Client: How can a binder cover exposed aromatic and methionine side chains while also satisfying the hydroxyls, backbone groups and glutamates among them? That is the problem at this site on putative succinyl-CoA:3-ketoacid coenzyme A transferase subunit A, from the Terrabacteria group.

The target is: MAKILSPEEAVKLISSDSSIMIGGFGNIGNPKKMIDLIADTELKNLTIIANDLGTPNVGLGRLVRNRQIKQAIGSYFTYNTEAAELYFEGKLNLKMMPQGTFAESIRAGGCGIGGFYTRVGVGSEVTEGWETKEINGRQYVFVEPIKADFAILRAKKADRLGNLVYERTARNFNPIMATAAKFTIVEVDEIVEPGTFSPEEIVTPFIYVDVIVPVGRGE

The starting 63-residue minibinder is: MSERFKRILRLFYLQTHNPENREQALKLIEDFVKKIEKKGLDDPSDEVLIEFAREFNSVIDKN

The predicted pose of the binder on its target:
Amino acid sequence: MAKILSPEEAVKLISSDSSIMIGGFGNIGNPKKMIDLIADTELKNLTIIANDLGTPNVGLGRLVRNRQIKQAIGSYFTYNTEAAELYFEGKLNLKMMPQGTFAESIRAGGCGIGGFYTRVGVGSEVTEGWETKEINGRQYVFVEPIKADFAILRAKKADRLGNLVYERTARNFNPIMATAAKFTIVEVDEIVEPGTFSPEEIVTPFIYVDVIVPVGRGE
Amino acid sequence: MSERFKRILRLFYLQTHNPENREQALKLIEDFVKKIEKKGLDDPSDEVLIEFAREFNSVIDKN
């Protein structure tokens, strides 16, 4: 069953040199409190797996400015102009993936799929050197699954067991990331009693959640 | 153009994963550069670049 911790207690569980999936899409569905607390630490050499790195000095952009990130894996790094400069200076590694491929790689990691072939990205510079295979007369690239040491996520509500419900588009990458990490920490607006959720509204079963962090509404 | 501006534009190009979208991506980038040059700037602000990123990504990712 999931533990309930304050944000300040939960951030202490994260180690330097680890890989961390961060939920969210732009400013939607991000674990904003935990991101800010990580930025306040001396954690270094992080591999960040996220849709984007925020904007300069905002959210994950704080970790970019603090030089806490060794590598980022994701889809939309152009919103963070500081990350762009560091990449071309050789001070930050960026692995750029189409968003659908990124999401599917995480899903594959969470369900034990050893990889998959896709036509997306065939012939691009970012897939140069990747394994290819001809299937039915067309070229495909092989994509490896993505897993992480930690996932830090945002959900709308949790029950005391750790079952999660999400709010509309804020759901985004959070559910698949919960399945693909060794240790999952979830910020929530509210904690409710078990039995409050209908079975059909539970998106993330409690077996994927290690820590619940109540942070209040709209954050 | 400043070195910063050139590097950021290169990232937009590299982020275009579908080779079929590269001509469109280059046209969007070219039109943006012309707009910035018409304003007499060699390096737009972060706000302007981030707004372009939203526009660029919404167009390129639809295809």

Consultant: It calls for a mix of nonpolar and polar chemistry. The structures and binding outcomes here are all predictions, with no measurements behind them. Each variant is compared with the parent sequence, the best design so far.

Client: Binder loop residue H17 rests against target M96, M97, P98 and V126. What does H17Q do?

Consultant: Predicted binding is essentially unchanged, so histidine stays. Glutamine keeps target P98 and V126 and hydrogen-bonds to the M96 and G121 backbones, perhaps offsetting lost packing.

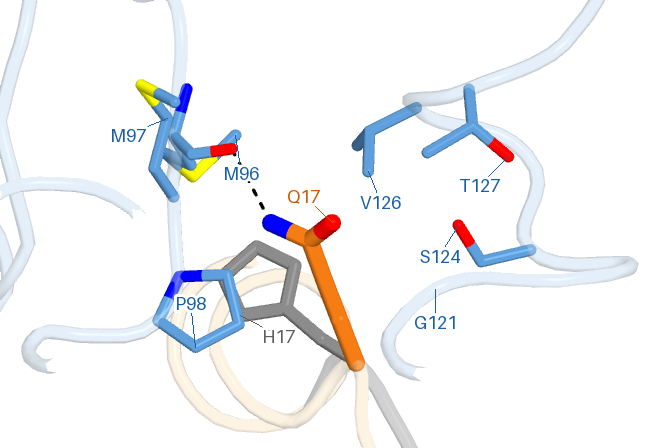
H17Q is shown with the old side chain gray, the new one orange, and target residues including M96, P98 and V126 blue. Throughout, dashed lines are the polar contacts of just the one model drawn; the description keeps to bonds found in a majority of the models.

Client: What about H17T with D46R? Binder D46, in the third helix, hydrogen-bonds to target T81.

Consultant: The pair is predicted to weaken binding greatly and is dropped. No reliable bound arrangement emerges, and neither replacement can be blamed alone.

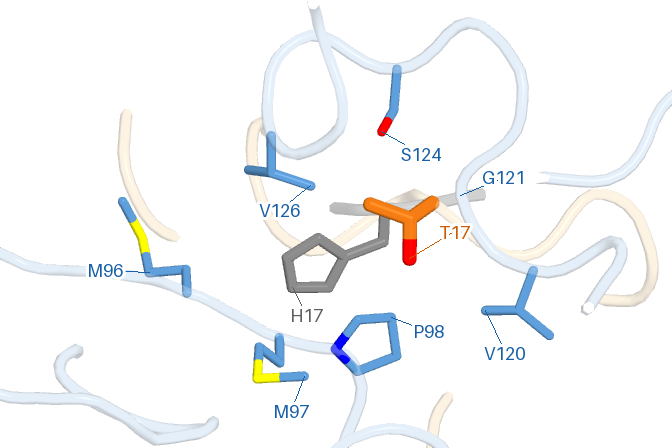
H17T is shown near target M96, M97, P98 and V126.

Client: In the binder's first helix, R4 forms a salt bridge with target E85. How does R4N fare?

Consultant: It is predicted to weaken binding, so arginine stays. The new contacts are uncertain, but a short, neutral asparagine cannot supply that charge pair, which likely matters.

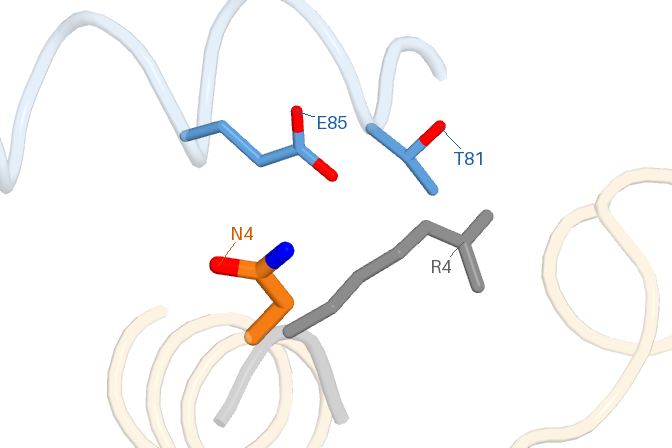
R4N is shown beside target T81 and E85.

Client: And Q15L? Binder Q15 touches target Y76 and hydrogen-bonds to the F77 backbone.

Consultant: Little change in binding is predicted, and the parent sequence stands. Leucine only grazes target S75 and T78. Other contacts shift, and a new salt bridge from binder R10 to target E125 may compensate for the lost hydrogen bond.

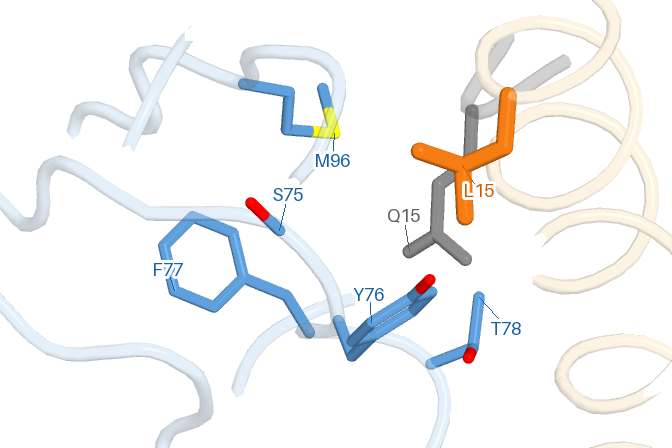
Q15L is shown with target S75, Y76, F77 and T78.

Client: Suppose R4A comes with L11A. Binder R4 pairs with target E85, while L11 nestles among target F77, T78, A84, Y87 and M96.

Consultant: Binding is predicted to weaken sharply, so neither is kept. The binder's placement is unclear, though the alanines plausibly remove a salt bridge and leave a hydrophobic hollow underfilled.

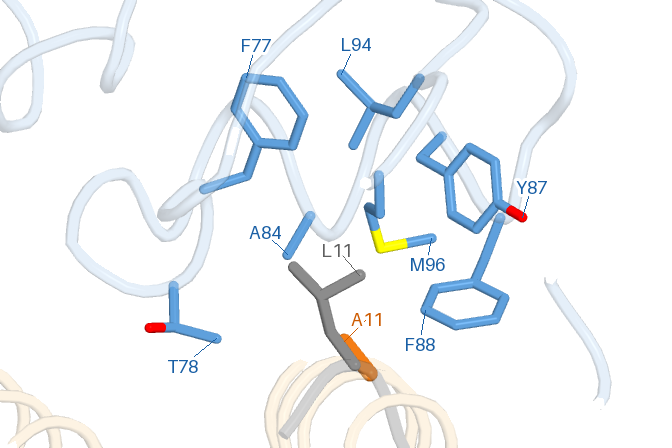
L11A is overlaid on the earlier design's pose, near target F77, A84 and M96.

Client: What of R4G with R22P? Besides that same salt bridge, this involves binder R22, which brushes target G123, S124 and E125 from the second helix.

Consultant: Together they are predicted to weaken binding severely and are discarded. There is no trustworthy pose. Both glycine and proline tend to destabilize helices, which could compound the loss of charge.

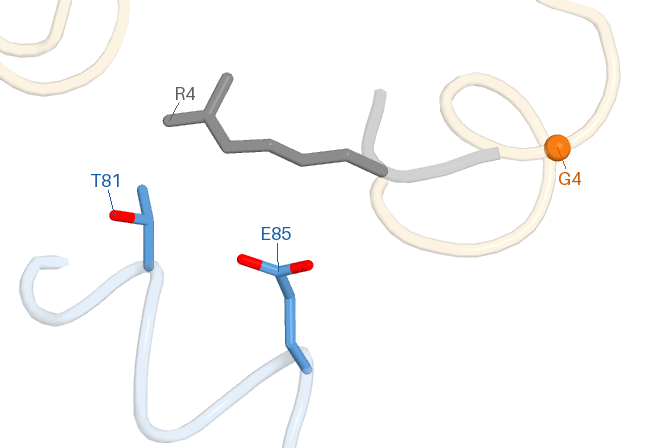
R4G is overlaid on the earlier design's pose, beside target T81 and E85.

Client: How about H17F with L49S? Binder H17 lies on the target's M96 to P98 stretch and V126, and binder L49 on target T81.

Consultant: This variant is predicted to strengthen binding and becomes the parent sequence. Phenylalanine covers target M97, P98 and V126, while serine scarcely reaches T81. A nonpolar ring plausibly suits that greasy patch, but neither replacement is tested alone.

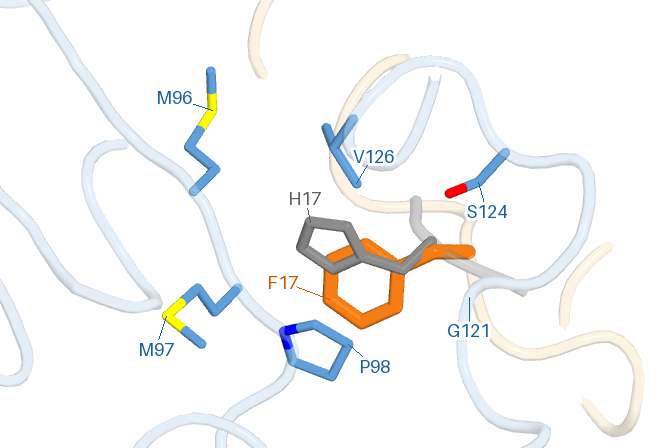
H17F is shown against target M97, P98 and V126.

Client: What happens with L11H, where the binder's leucine sits among target F77, T78, A84, Y87, F88 and M96?

Consultant: It is predicted to weaken binding drastically, so leucine remains. Histidine hydrogen-bonds to the target F77 backbone but packs against only F77 and A84. That bond probably cannot repay the lost packing and the burial of a polar ring.

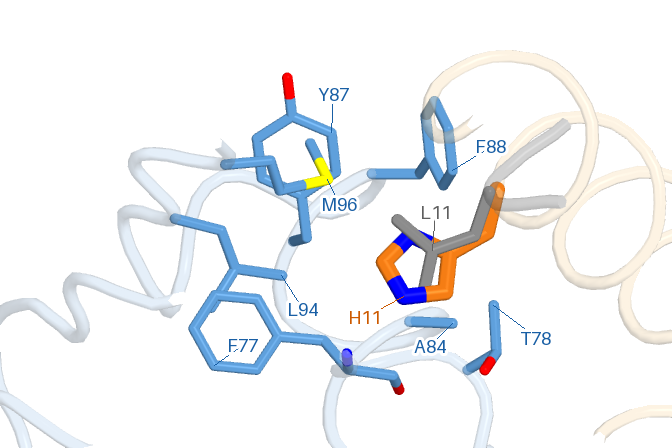
L11H is shown among target F77, A84, Y87 and M96.

Client: Binder loop residue T16 has no persistent target contact. What does T16V do?

Consultant: Valine is predicted to strengthen binding and is carried forward. It merely skims target S124, so the contacts do not explain the gain.

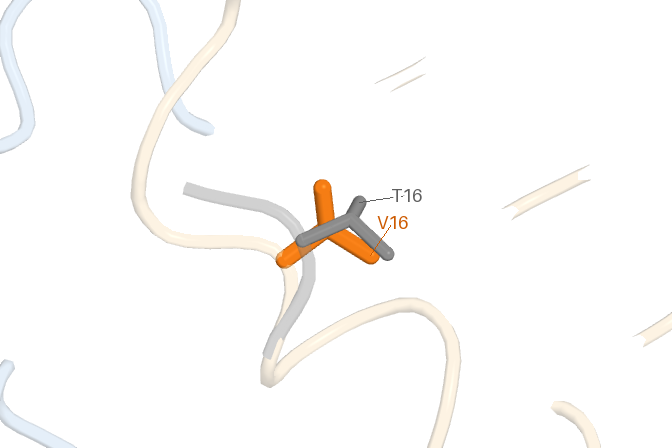
T16V is shown with no target residue close enough to be drawn.

Client: And R4E with L11P, at the binder positions facing target E85 and the hollow around F77 and M96?

Consultant: Much weaker binding is predicted, and both are rejected. No dependable complex results. Glutamate would likely repel target E85, and proline could distort the first helix.

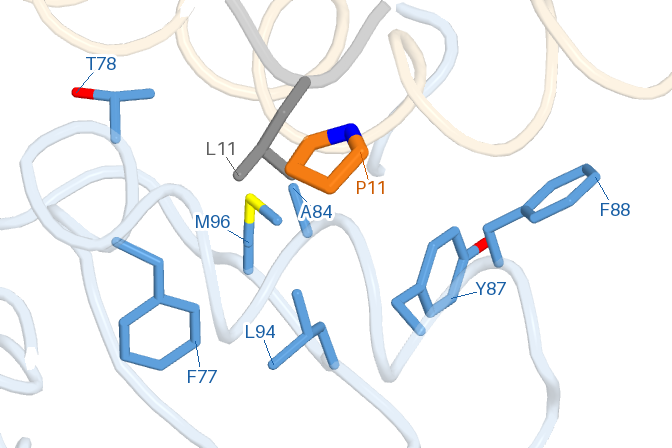
L11P is shown near target F77, T78, A84 and M96.

Client: Binder I8 touches target T81, and binder R10 lies against target F88. What about I8M with R10P?

Consultant: These are predicted to weaken binding greatly, leaving the parent sequence as it is. The contacts are unresolved. A proline within the helix is the likelier culprit, though methionine is not cleared.

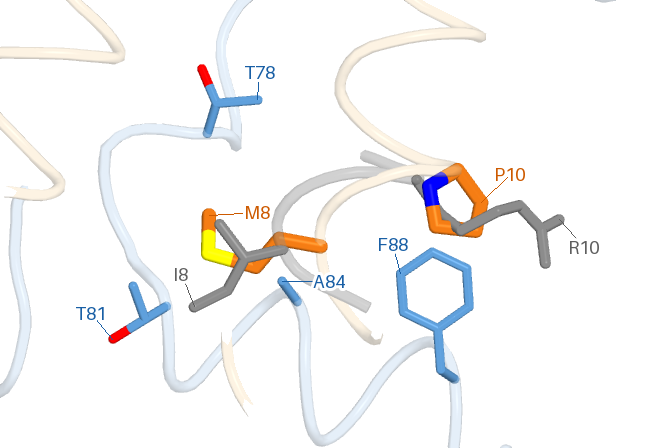
I8M and R10P are shown with target T78, T81, A84 and F88.

Client: How does S49Y with N57H fare? Binder S49 hardly meets target T81, while binder N57 touches target Y76 and hydrogen-bonds to Y79.

Consultant: Predicted binding holds about level, so neither is adopted. Tyrosine rests on target T81, and histidine keeps Y76 while bonding to T78. Binder Q15 loses its bonds to the target backbone, possibly cancelling those gains.

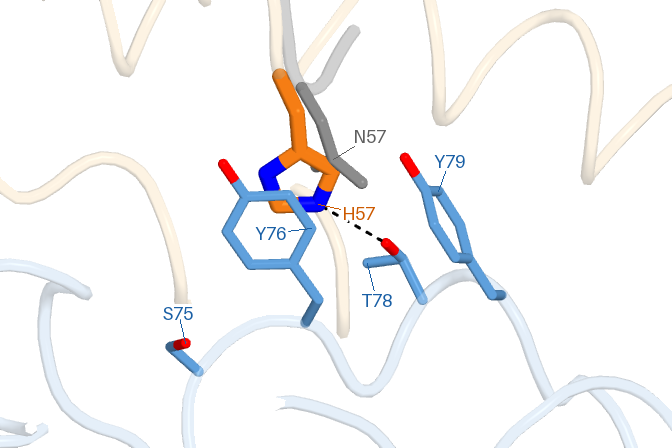
N57H is shown beside target S75, Y76, T78 and Y79.

Client: Binder R7 leans on target F88 and forms a salt bridge with E89. What does R7K change?

Consultant: The replacement is predicted to strengthen binding and joins the parent sequence. Lysine keeps the same partners, so the contacts offer no clear reason.

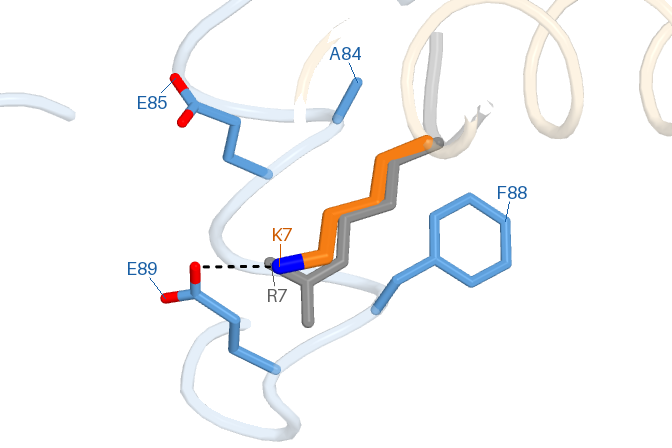
R7K is shown with target E85, F88 and E89.

Client: What about R22P with N57F? Binder R22 now hydrogen-bonds to the target G123 backbone, and N57 still meets target Y76 and Y79.

Consultant: The combination is predicted to weaken binding severely and is set aside. Its pose is uncertain. Neither new side chain can make the old hydrogen bonds, and proline may also disturb the second helix.

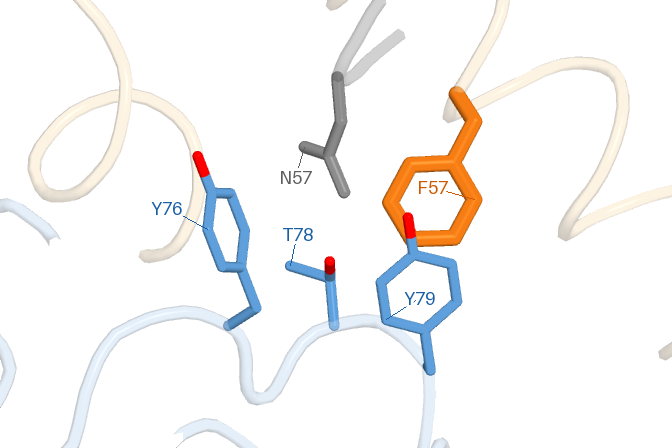
N57F is overlaid on the earlier design's pose, near target Y76, T78 and Y79.

Client: And A53Y, where the binder's third helix lies against target T78 and Y79?

Consultant: A large loss of binding is predicted, so alanine stays. No convincing pose is found; tyrosine is probably too bulky for such a close approach.

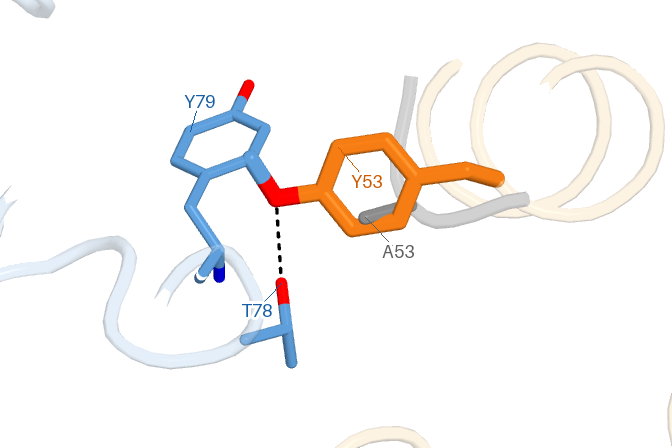
A53Y is shown beside target T78 and Y79.

Client: What of E3K with N57H? Binder E3 has no lasting target contact, while N57 touches target Y76 and bonds to Y79.

Consultant: This pair is predicted to strengthen binding, and both are kept. Histidine packs against both target tyrosines and hydrogen-bonds to T78, while binder Q15 gains a bond to the T78 backbone. Lysine finds no steady partner, though its charge may suit the site's glutamates. Since N57H brings no net gain alongside S49Y, the credit cannot be assigned to it alone.

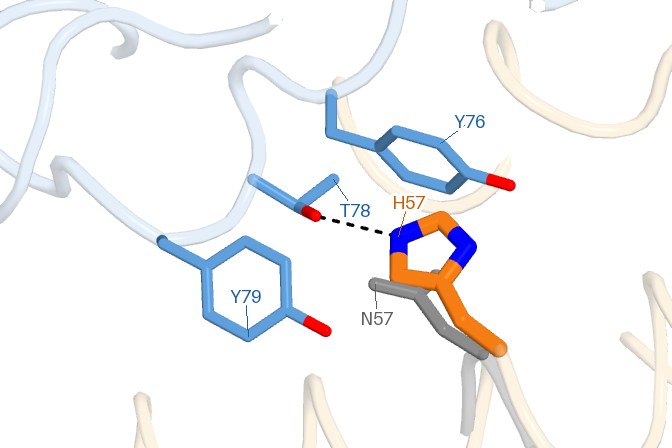
N57H is shown with target Y76, T78 and Y79.

Client: Which design is best overall?

Consultant: The one carrying E3K, R7K, T16V, H17F, L49S and N57H. It is predicted to bind far more strongly than the start, with a confidently modelled interface.

Its sequence is: MSKRFKKILRLFYLQVFNPENREQALKLIEDFVKKIEKKGLDDPSDEVSIEFAREFHSVIDKN

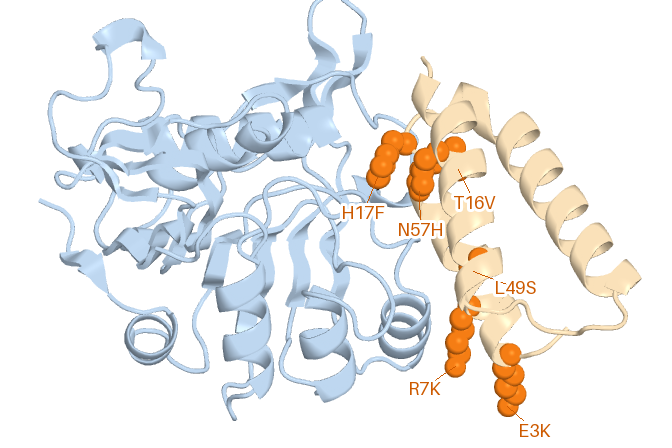
The whole final complex is shown with the target pale blue, the binder pale orange, and side chains that differ from the start as orange spheres.

Client: So what does this target want from a binder?

Consultant: The predictions favor a hydrophobic center with positive charges beside it. In the binder's first helix, L11 fills the hollow formed by target F77, T78, A84 and M96, while R4, K7 and R10 pair with target E85, E89 and E125. Binder Q15 bonds to the target backbone, although leucine is tolerated there.

In the binder's loop, they favor V16 and, with S49 also present, F17 over the target's methionines, P98 and V126. Along the third helix, they favor a small residue at 53 and hydrogen-bonding side chains around it: D46 for target T81, H57 for T78 and D61 for Y76.

They argue against removing the charge at binder position 4, putting a polar ring at 11 or adding bulk at 53. Helix prolines also look risky, though they appear only alongside other replacements.